The surface this nanobody covers on its target, a bacterial DUF309 domain-containing protein, is a mix of helices and loops. It offers aromatic and aliphatic side chains to lean on, a few charges, and exposed backbone for hydrogen bonds. All structures and binding outcomes here come from computation, not measurement.

The target: MSIHNPDRKRYTTIPFPARKFIPGKSIHPDRDPHGSHIPSLPKLDKDLHQDNWMNSQHYLYAVDLFNFGFWWEAHEVLEKIWVHSGKKSSTAIFIQGLIQIAAALLKDSQNISQGAKNLQSKGLPKLKSQSGVYLGIDVGQFVSEIERYFSGEVMDLPEIILQEKVEDI

The starting nanobody: EVQLQESGGGLVQAGGSLRLSCAASGSISDYDILGWYRQAPGKQREVVAVIIMFGKTKYVDSVKGRFTISRDNAKNTVYLQMNSLKPEDTAVYYCNVRILPNPNANEWGKGTLVTVSS

Here is the predicted structure of the unmutated complex.
């Protein structure tokens, strides 16, 4: 069983940044003329919702970024969605949970253990505010993967698996 | 393309120690995941220890407290210090390095045999 399956499904064809950003070590993409940049995405024109998420290039790309270890970049794209959604909807609360888990994974990978624990304690309840399949995510399964990874029970990084027929393109 | 060469395997009595080395033909500093895996006879290859991304280490439960993974970027080498060895640790040990999301940047060594006698 592989810790990081390189065959993880992609939901977009949008190119990844050339390098993963590392807070405190990398030059911030906005200030680095030779650095890696998050690609321009189509304009956000509708709030992310349970019945339209499969059409959101921002959301699908954030999932790709999350699944391939671009956690700072996933956090940045998810924040744009969160700000656009008005910050207080049930969708915005769930997105904030995803933002906090991406940040927790990033801090954990840097051995910033207390910061990672703090972010988990904030993010997990927000994800758990939903049940069943929400925004394409089997919430129970995904939360279990996160909890098992951080507890040390499993070594595989969490993966967002969207329950959608993205191959129908 | 990085090539990996494991060394340091051999026969050791239960309770003993070995240090495995994995020498890379090039820089390992750009790799996202560095790891040691093992395959016992008749079993599937399993993860033993990894260094994830920017330095986090993780271990399978059966080796926690006994094994230590480390790296020396200046020597382009990954190490596995194995203490308090048990017969159950008998396996071929493989080094692996990879870059996410590039499936073609997934390099394996040829393996080194560790035999722990009771």
């Amino acid at each position: 069983m592989s810790i990081h399956n390189p065959d993880r499904k992609r939901y977009t064809t949008i190119p990844f940044p050339a390098r993963k950003f590392i807070p405190g070590k990398s030059i911030h993409p906005d200030r680095d003329p030779h650095g890696s940049h998050i690609p321009s995405l189509p304009k956000l024109d509708k709030d992310l919702h349970q019945d339209n998420w499969m059409n959101s290039q921002h959301y699908l790309y954030a999932v790709d970024l999350f699944n391939f270890g671009f956690w700072w970049e996933a956090h940045e794209v998810l924040e744009k969605i969160w700000v656009h959604s008005g910050k207080k909807s049930s969708t915005a609360i769930f997105i904030q949970g995803l933002i906090q888990i991406a940040a927790a994974l990033l801090k954990d990978s840097q051995n910033i253990s207390q910061g990672a624990k703090n972010l988990q304690s904030k993010g997990l309840p927000k994800l758990k505010s939903q049940s069943g399949v929400y925004l394409g995510i089997d919430v129970g399964q995904f939360v279990s993967e996160i909890e098992r990874y951080f507890s040390g029970e499993v070594m595989d990084l969490p993966e967002i698996i969207l329950q959608e027929k993205v191959e129908d393109i | 393309e990085v090539q990996l060469q494991e060394s340091g395997g051999g026969l050791v009595q239960a309770g003993g120690s070995l240090r495995l080395s994995c020498a890379a033909s090039g820089s390992i500093s750009d790799y996202d995941i560095l790891g040691w895996y093992r395959q016992a006879p008749g079993k599937q290859r399993e993860v033993v220890a990894v260094i994830i991304m920017f330095g986090k280490t993780k271990y399978v439960d059966s080796v926690k407290g006994r094994f230590t993974i480390s790296r020396d970027n200046a020597k382009n080498t990954v190490y596995l210090q194995m203490n308090s060895l048990k017969p159950e640790d008998t396996a071929v040990y493989y080094c692996n390095v990879r870059i996410l999301p590039n499936p073609n940047a997934n390099e394996w060594g040829k393996g080194t045999l560790v035999t722990v006698s009771s």

Numbering runs sequentially along each chain, not by an antibody scheme. At the start, the binder's CDR2 meets the target around S109, while its CDR3 reaches target H4 and F68. Each mutant is built on the best design so far, the template, and compared with it.

With D32Y, I52V and F54G, is the binder predicted to become more or less sticky?

Result: Far less sticky, by prediction, with no reliable pose. In the template, CDR1's D32 forms a salt bridge with target K20. In CDR2, I52 grazes the surface and F54 rests against target I22, L106, S109 and Q110. Losing a charge and a large ring could both hurt, but the swaps cannot be judged separately.

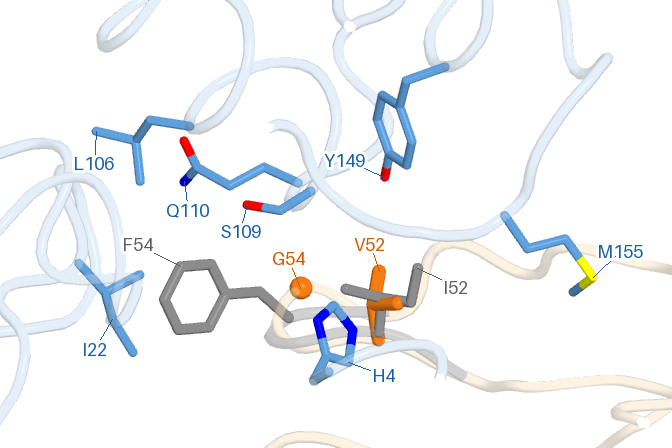
F54G and I52V laid onto the template's pose near target I22, L106 and S109, with old side chains gray, new ones orange and target residues blue. The close-ups each come from a single predicted structure, whose polar contacts are dashed; the text follows the consensus of the predictions, so the two can differ.

Is the mutant with N96K, in CDR3, expected to bind better or worse?

Result: Much weaker binding is predicted. N96 has no lasting target contact, and the mutant finds no dependable pose, so contacts offer no explanation. One possibility is that lysine sits badly near the binder's own positive R98.

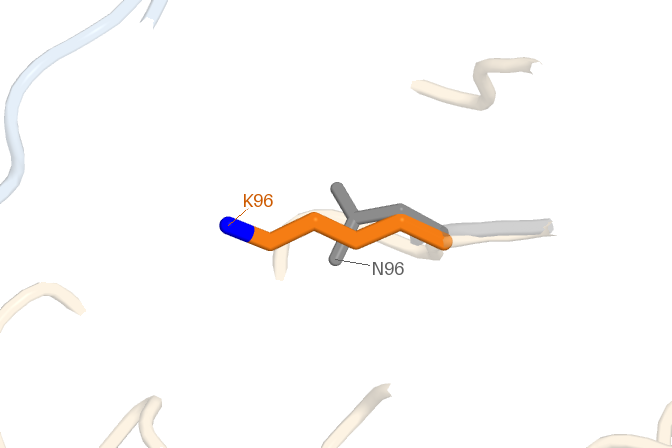
N96K laid onto the template's pose, with no target residue close enough to draw.

How do I52Q, F54D and R98H affect the bound state?

Result: It is predicted to be greatly destabilised, and the pose becomes uncertain. The swaps remove F54's ring and the arginine that hydrogen-bonds to the backbone of target H4. Aspartate seems a poor partner for the target's greasy I22 and L106, though any of the three could be responsible.

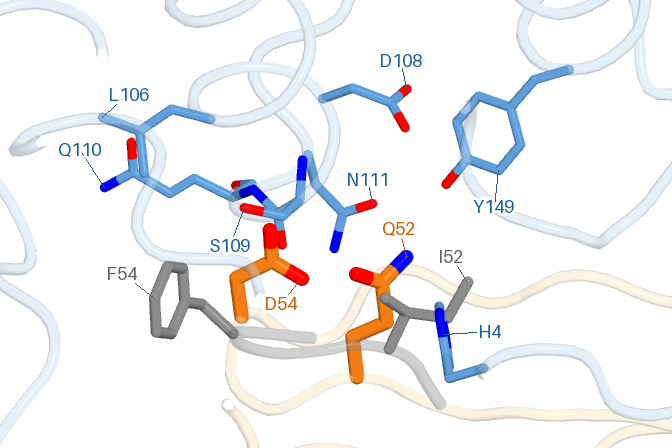
F54D and I52Q laid onto the template's pose near target L106, S109 and Y149.

Is R98L, in CDR3, predicted to gain or lose affinity?

Result: A large gain is predicted, and this becomes the template. Leucine gives up the hydrogen bond to target H4 and only brushes S2 and H4. Meanwhile, binder framework residue Y37 picks up target M1 and S2, and binder W108 picks up M1. A shorter, uncharged side chain may let the target's N-terminus settle against the nanobody.

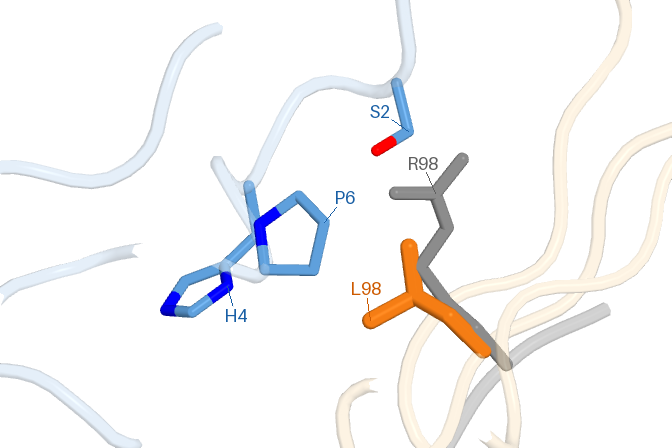
R98L beside target S2, H4 and P6.

Where does N102S stand relative to the template?

Result: About level in predicted binding, so it is not kept. Neither asparagine nor serine holds a contact from this CDR3 position. Binder V50 slips off target M155 at little apparent cost.

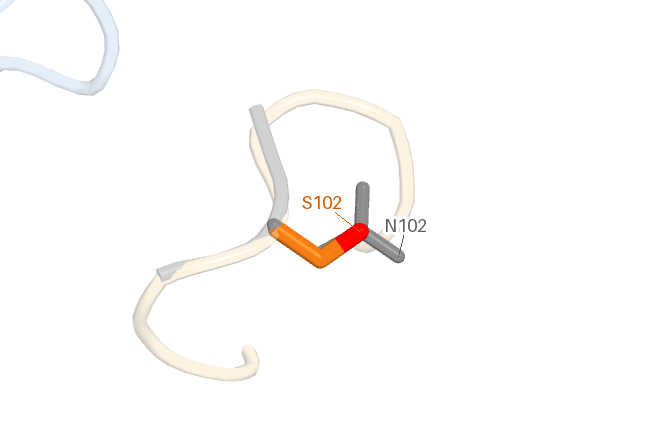
N102S, with no target residue near enough to show.

With N96K and P101T, is the binder predicted to become more or less sticky?

Result: Stickier, by prediction, and both swaps are carried forward. T101 lies against target F16, F68 and F70, as proline did, while K96 adds a light touch on H4 to that on S2. Binder Y37 trades target M1 and S2 for a hydrogen bond to H4. Binder F54 gains target K20 and L98 gains P6, though V50 leaves M155.

Lysine at 96 may be acceptable now that R98 is gone, but the threonine could also be what makes the difference.

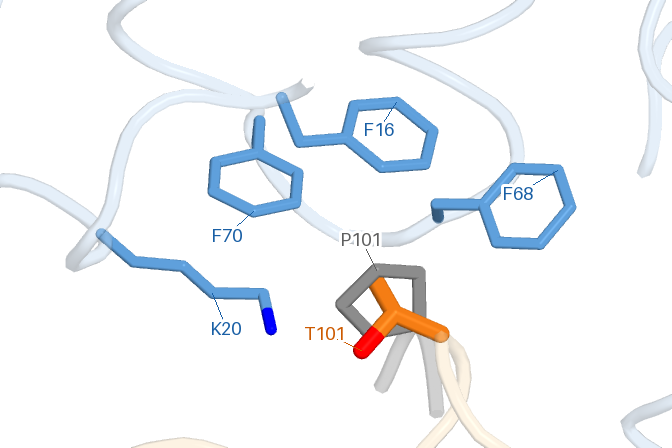
P101T against target F16, F68 and F70.

Is the mutant with N102S and N106F expected to bind better or worse?

Result: Weaker binding is predicted. S102 again finds no partner, and F106, also in CDR3, loses asparagine's faint touch on target P6. Binder K96 moves onto target H4, but Y37's hydrogen bond to H4 and L100's contact with P6 both go. In this loop, the new ring seems to have nothing to rest on.

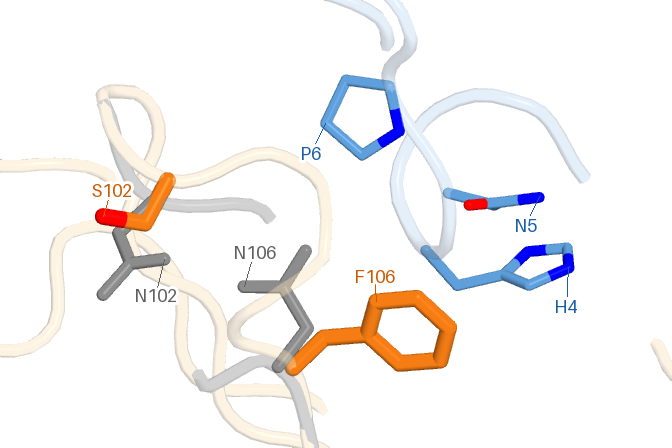
N106F and N102S, with target H4, N5 and P6.

How do L100I and N106Y affect the bound state?

Result: It is predicted to be destabilised. In CDR3, L100 spans target P6 and F68, whereas isoleucine reaches only F68. Y106 makes no stable contact. Isoleucine branches closer to the backbone and may fit less well, but the tyrosine could equally be to blame.

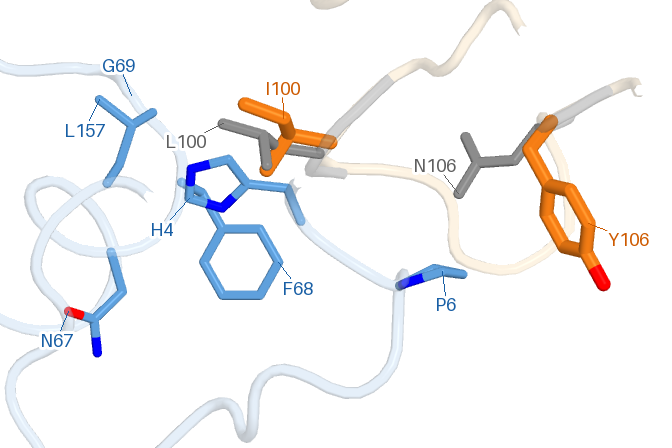
L100I and N106Y near target H4, P6 and F68.

Is L100G predicted to gain or lose affinity?

Result: A large loss is predicted, with no convincing pose. This lone swap removes the side chain that meets target P6 and F68. Glycine probably both leaves a hydrophobic gap and loosens CDR3.

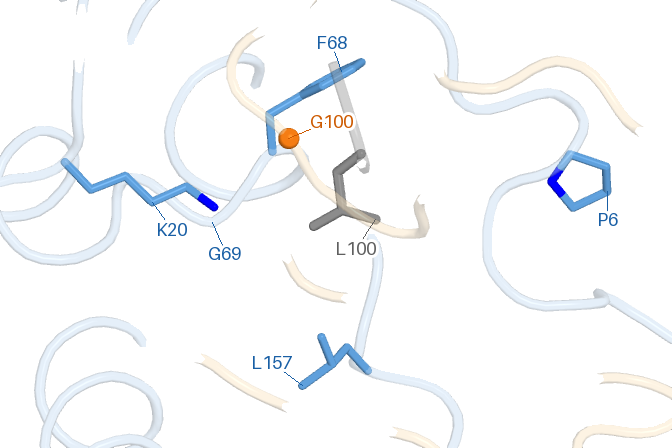
L100G near target P6, F68 and G69.

Where does the mutant with N102S, N104P and N106F stand?

Result: Ahead in predicted binding, so all three swaps join the template. Where N104 had no firm contact, proline lies along target N5, P6 and D7. S102 now hydrogen-bonds to target D7 and the backbone of R8 and touches F68, while F106 just skims N5. Binder K58 gains a hydrogen bond to target V154's backbone. These apparently outweigh the loss of Y37's bond to target H4 and of the L98 and L100 contacts with P6.

The other two swaps fared worse without N104P on the same template, so proline makes the difference here, perhaps by shaping CDR3 to present the serine.

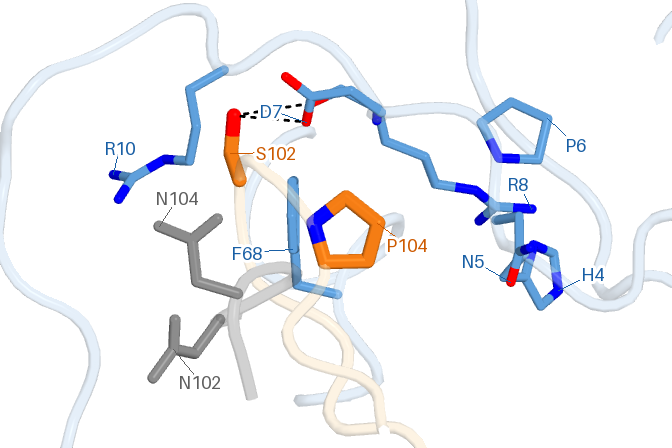
N102S and N104P beside target N5, P6, D7 and R8, with the old binder laid onto the new pose.

With M53A and F54L, is the binder predicted to become more or less sticky?

Result: Much less sticky, by prediction, and no trustworthy pose emerges. In the template's CDR2, M53 reaches target K20, G69 and W71, and F54 covers K20, I22, L106, S109 and Q110. Both replacements are hydrophobic but smaller, which suggests that this pair needs bulk too.

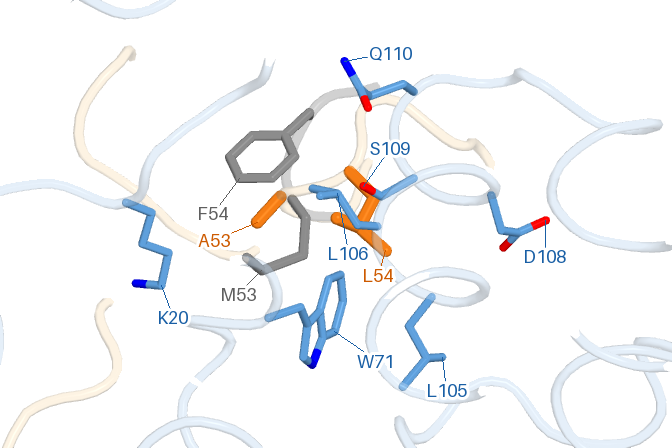
F54L and M53A laid onto the template's pose near target K20, W71 and L106.

Is the mutant with V50D, in CDR2, expected to bind better or worse?

Result: Far weaker binding is predicted. Valine sits against target I3, whereas aspartate meets M155. Binder Y37 also loses target I3, F54 loses K20, and S102 loses its hydrogen bond to D7. Placing a charge among hydrophobic neighbours is probably costly enough to unsettle the wider interface.

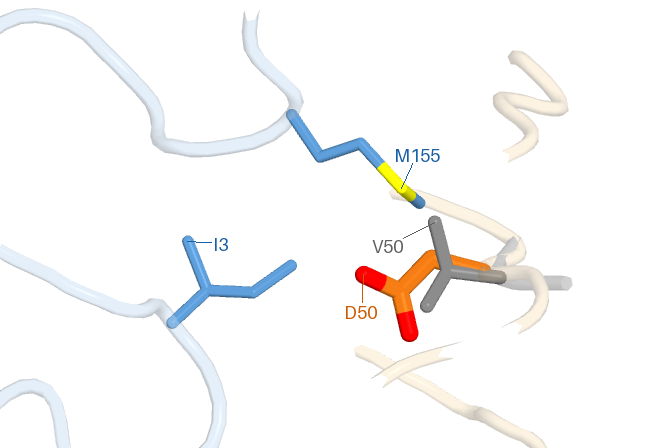
V50D with target I3 and M155.

How do I33T, I52V and S102A affect the bound state?

Result: It is predicted to be strongly destabilised, without a credible pose. In the template, CDR1's I33 touches target I3 and H4, and I52 touches Y149 and L157. Both get smaller, while alanine removes the hydroxyl that S102 offers to target D7 and R8. These modest trims may add up, or one may dominate.

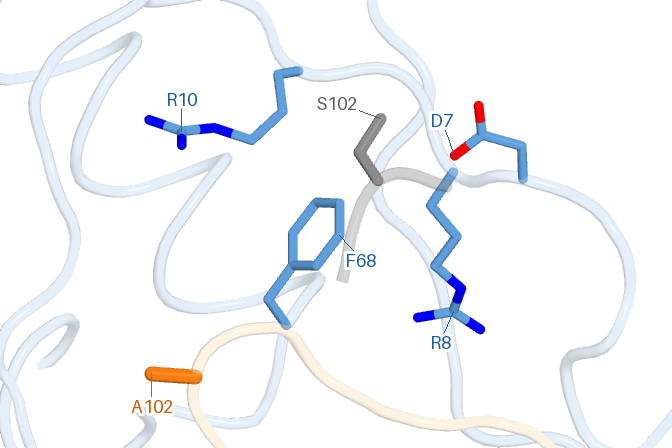
S102A laid onto the template's pose near target D7, R8 and F68.

Is S102Y with P103D predicted to gain or lose affinity?

Result: A large loss is predicted. Y102 keeps none of serine's contacts, and D103 meets target P6 where proline met D7. Binder T101 regains the target's three phenylalanines, but I52 loses target L157, P104 loses D7, and K58 loses its bond to V154. Tyrosine may be too large for serine's place, and aspartate may be repelled by target D7.

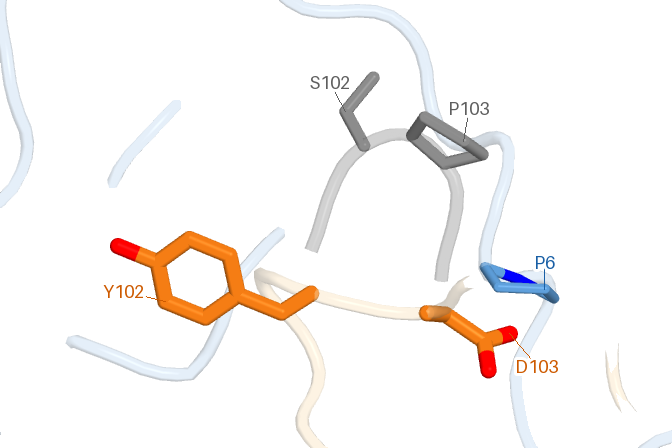
S102Y and P103D near target P6, with the old binder laid onto the new pose.

Where does the mutant with V50A, L98Y and L100Q stand?

Result: Far behind in predicted binding, with its pose unresolved. In the template, V50 meets target I3, L98 meets H4, and L100 meets H4 and F68. Shrinking the first, enlarging the second and making the third polar plausibly spoils this hydrophobic fit, though the individual effects are unknown.

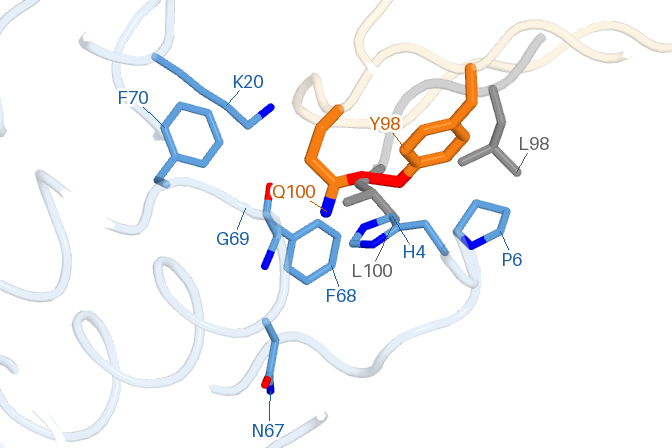
L100Q and L98Y near target H4, P6 and F68.

The best design overall carries N96K, R98L, P101T, N102S, N104P and N106F. It has a confidently modelled interface and is predicted to bind far better than the start.

Its sequence: EVQLQESGGGLVQAGGSLRLSCAASGSISDYDILGWYRQAPGKQREVVAVIIMFGKTKYVDSVKGRFTISRDNAKNTVYLQMNSLKPEDTAVYYCKVLILTSPPAFEWGKGTLVTVSS

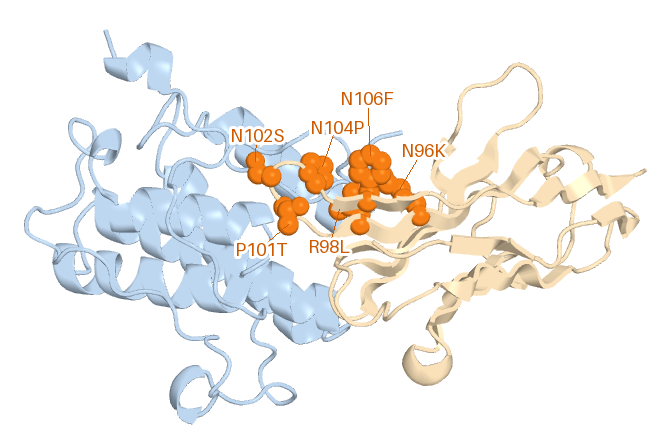
The final complex, with the target pale blue, the binder pale orange and side chains that differ from the start as orange spheres.

So what does this target want? The predictions favor hydrophobic side chains around its N-terminus and F68: valine at binder position 50 and leucines at 98 and 100, supported by I33, Y37 and W108. They also favor proline at 104 along target N5 to D7, paired with a small hydrogen-bonding serine at 102.

The remaining interface rests on the binder's bulky M53 and F54, tested only alongside other swaps, and on polar links present from the start: binder D32 to target K20, G55 and K56 to the backbone of S109, K56 to D108, and K58 to the backbone of Y149.

The predictions argue against aspartate at 50, arginine at 98, glycine at 100 and shrinking 53 and 54 together. Lysine at 96 and the S102 and F106 pair are favored only in the right company, so they are best judged together with the rest of CDR3.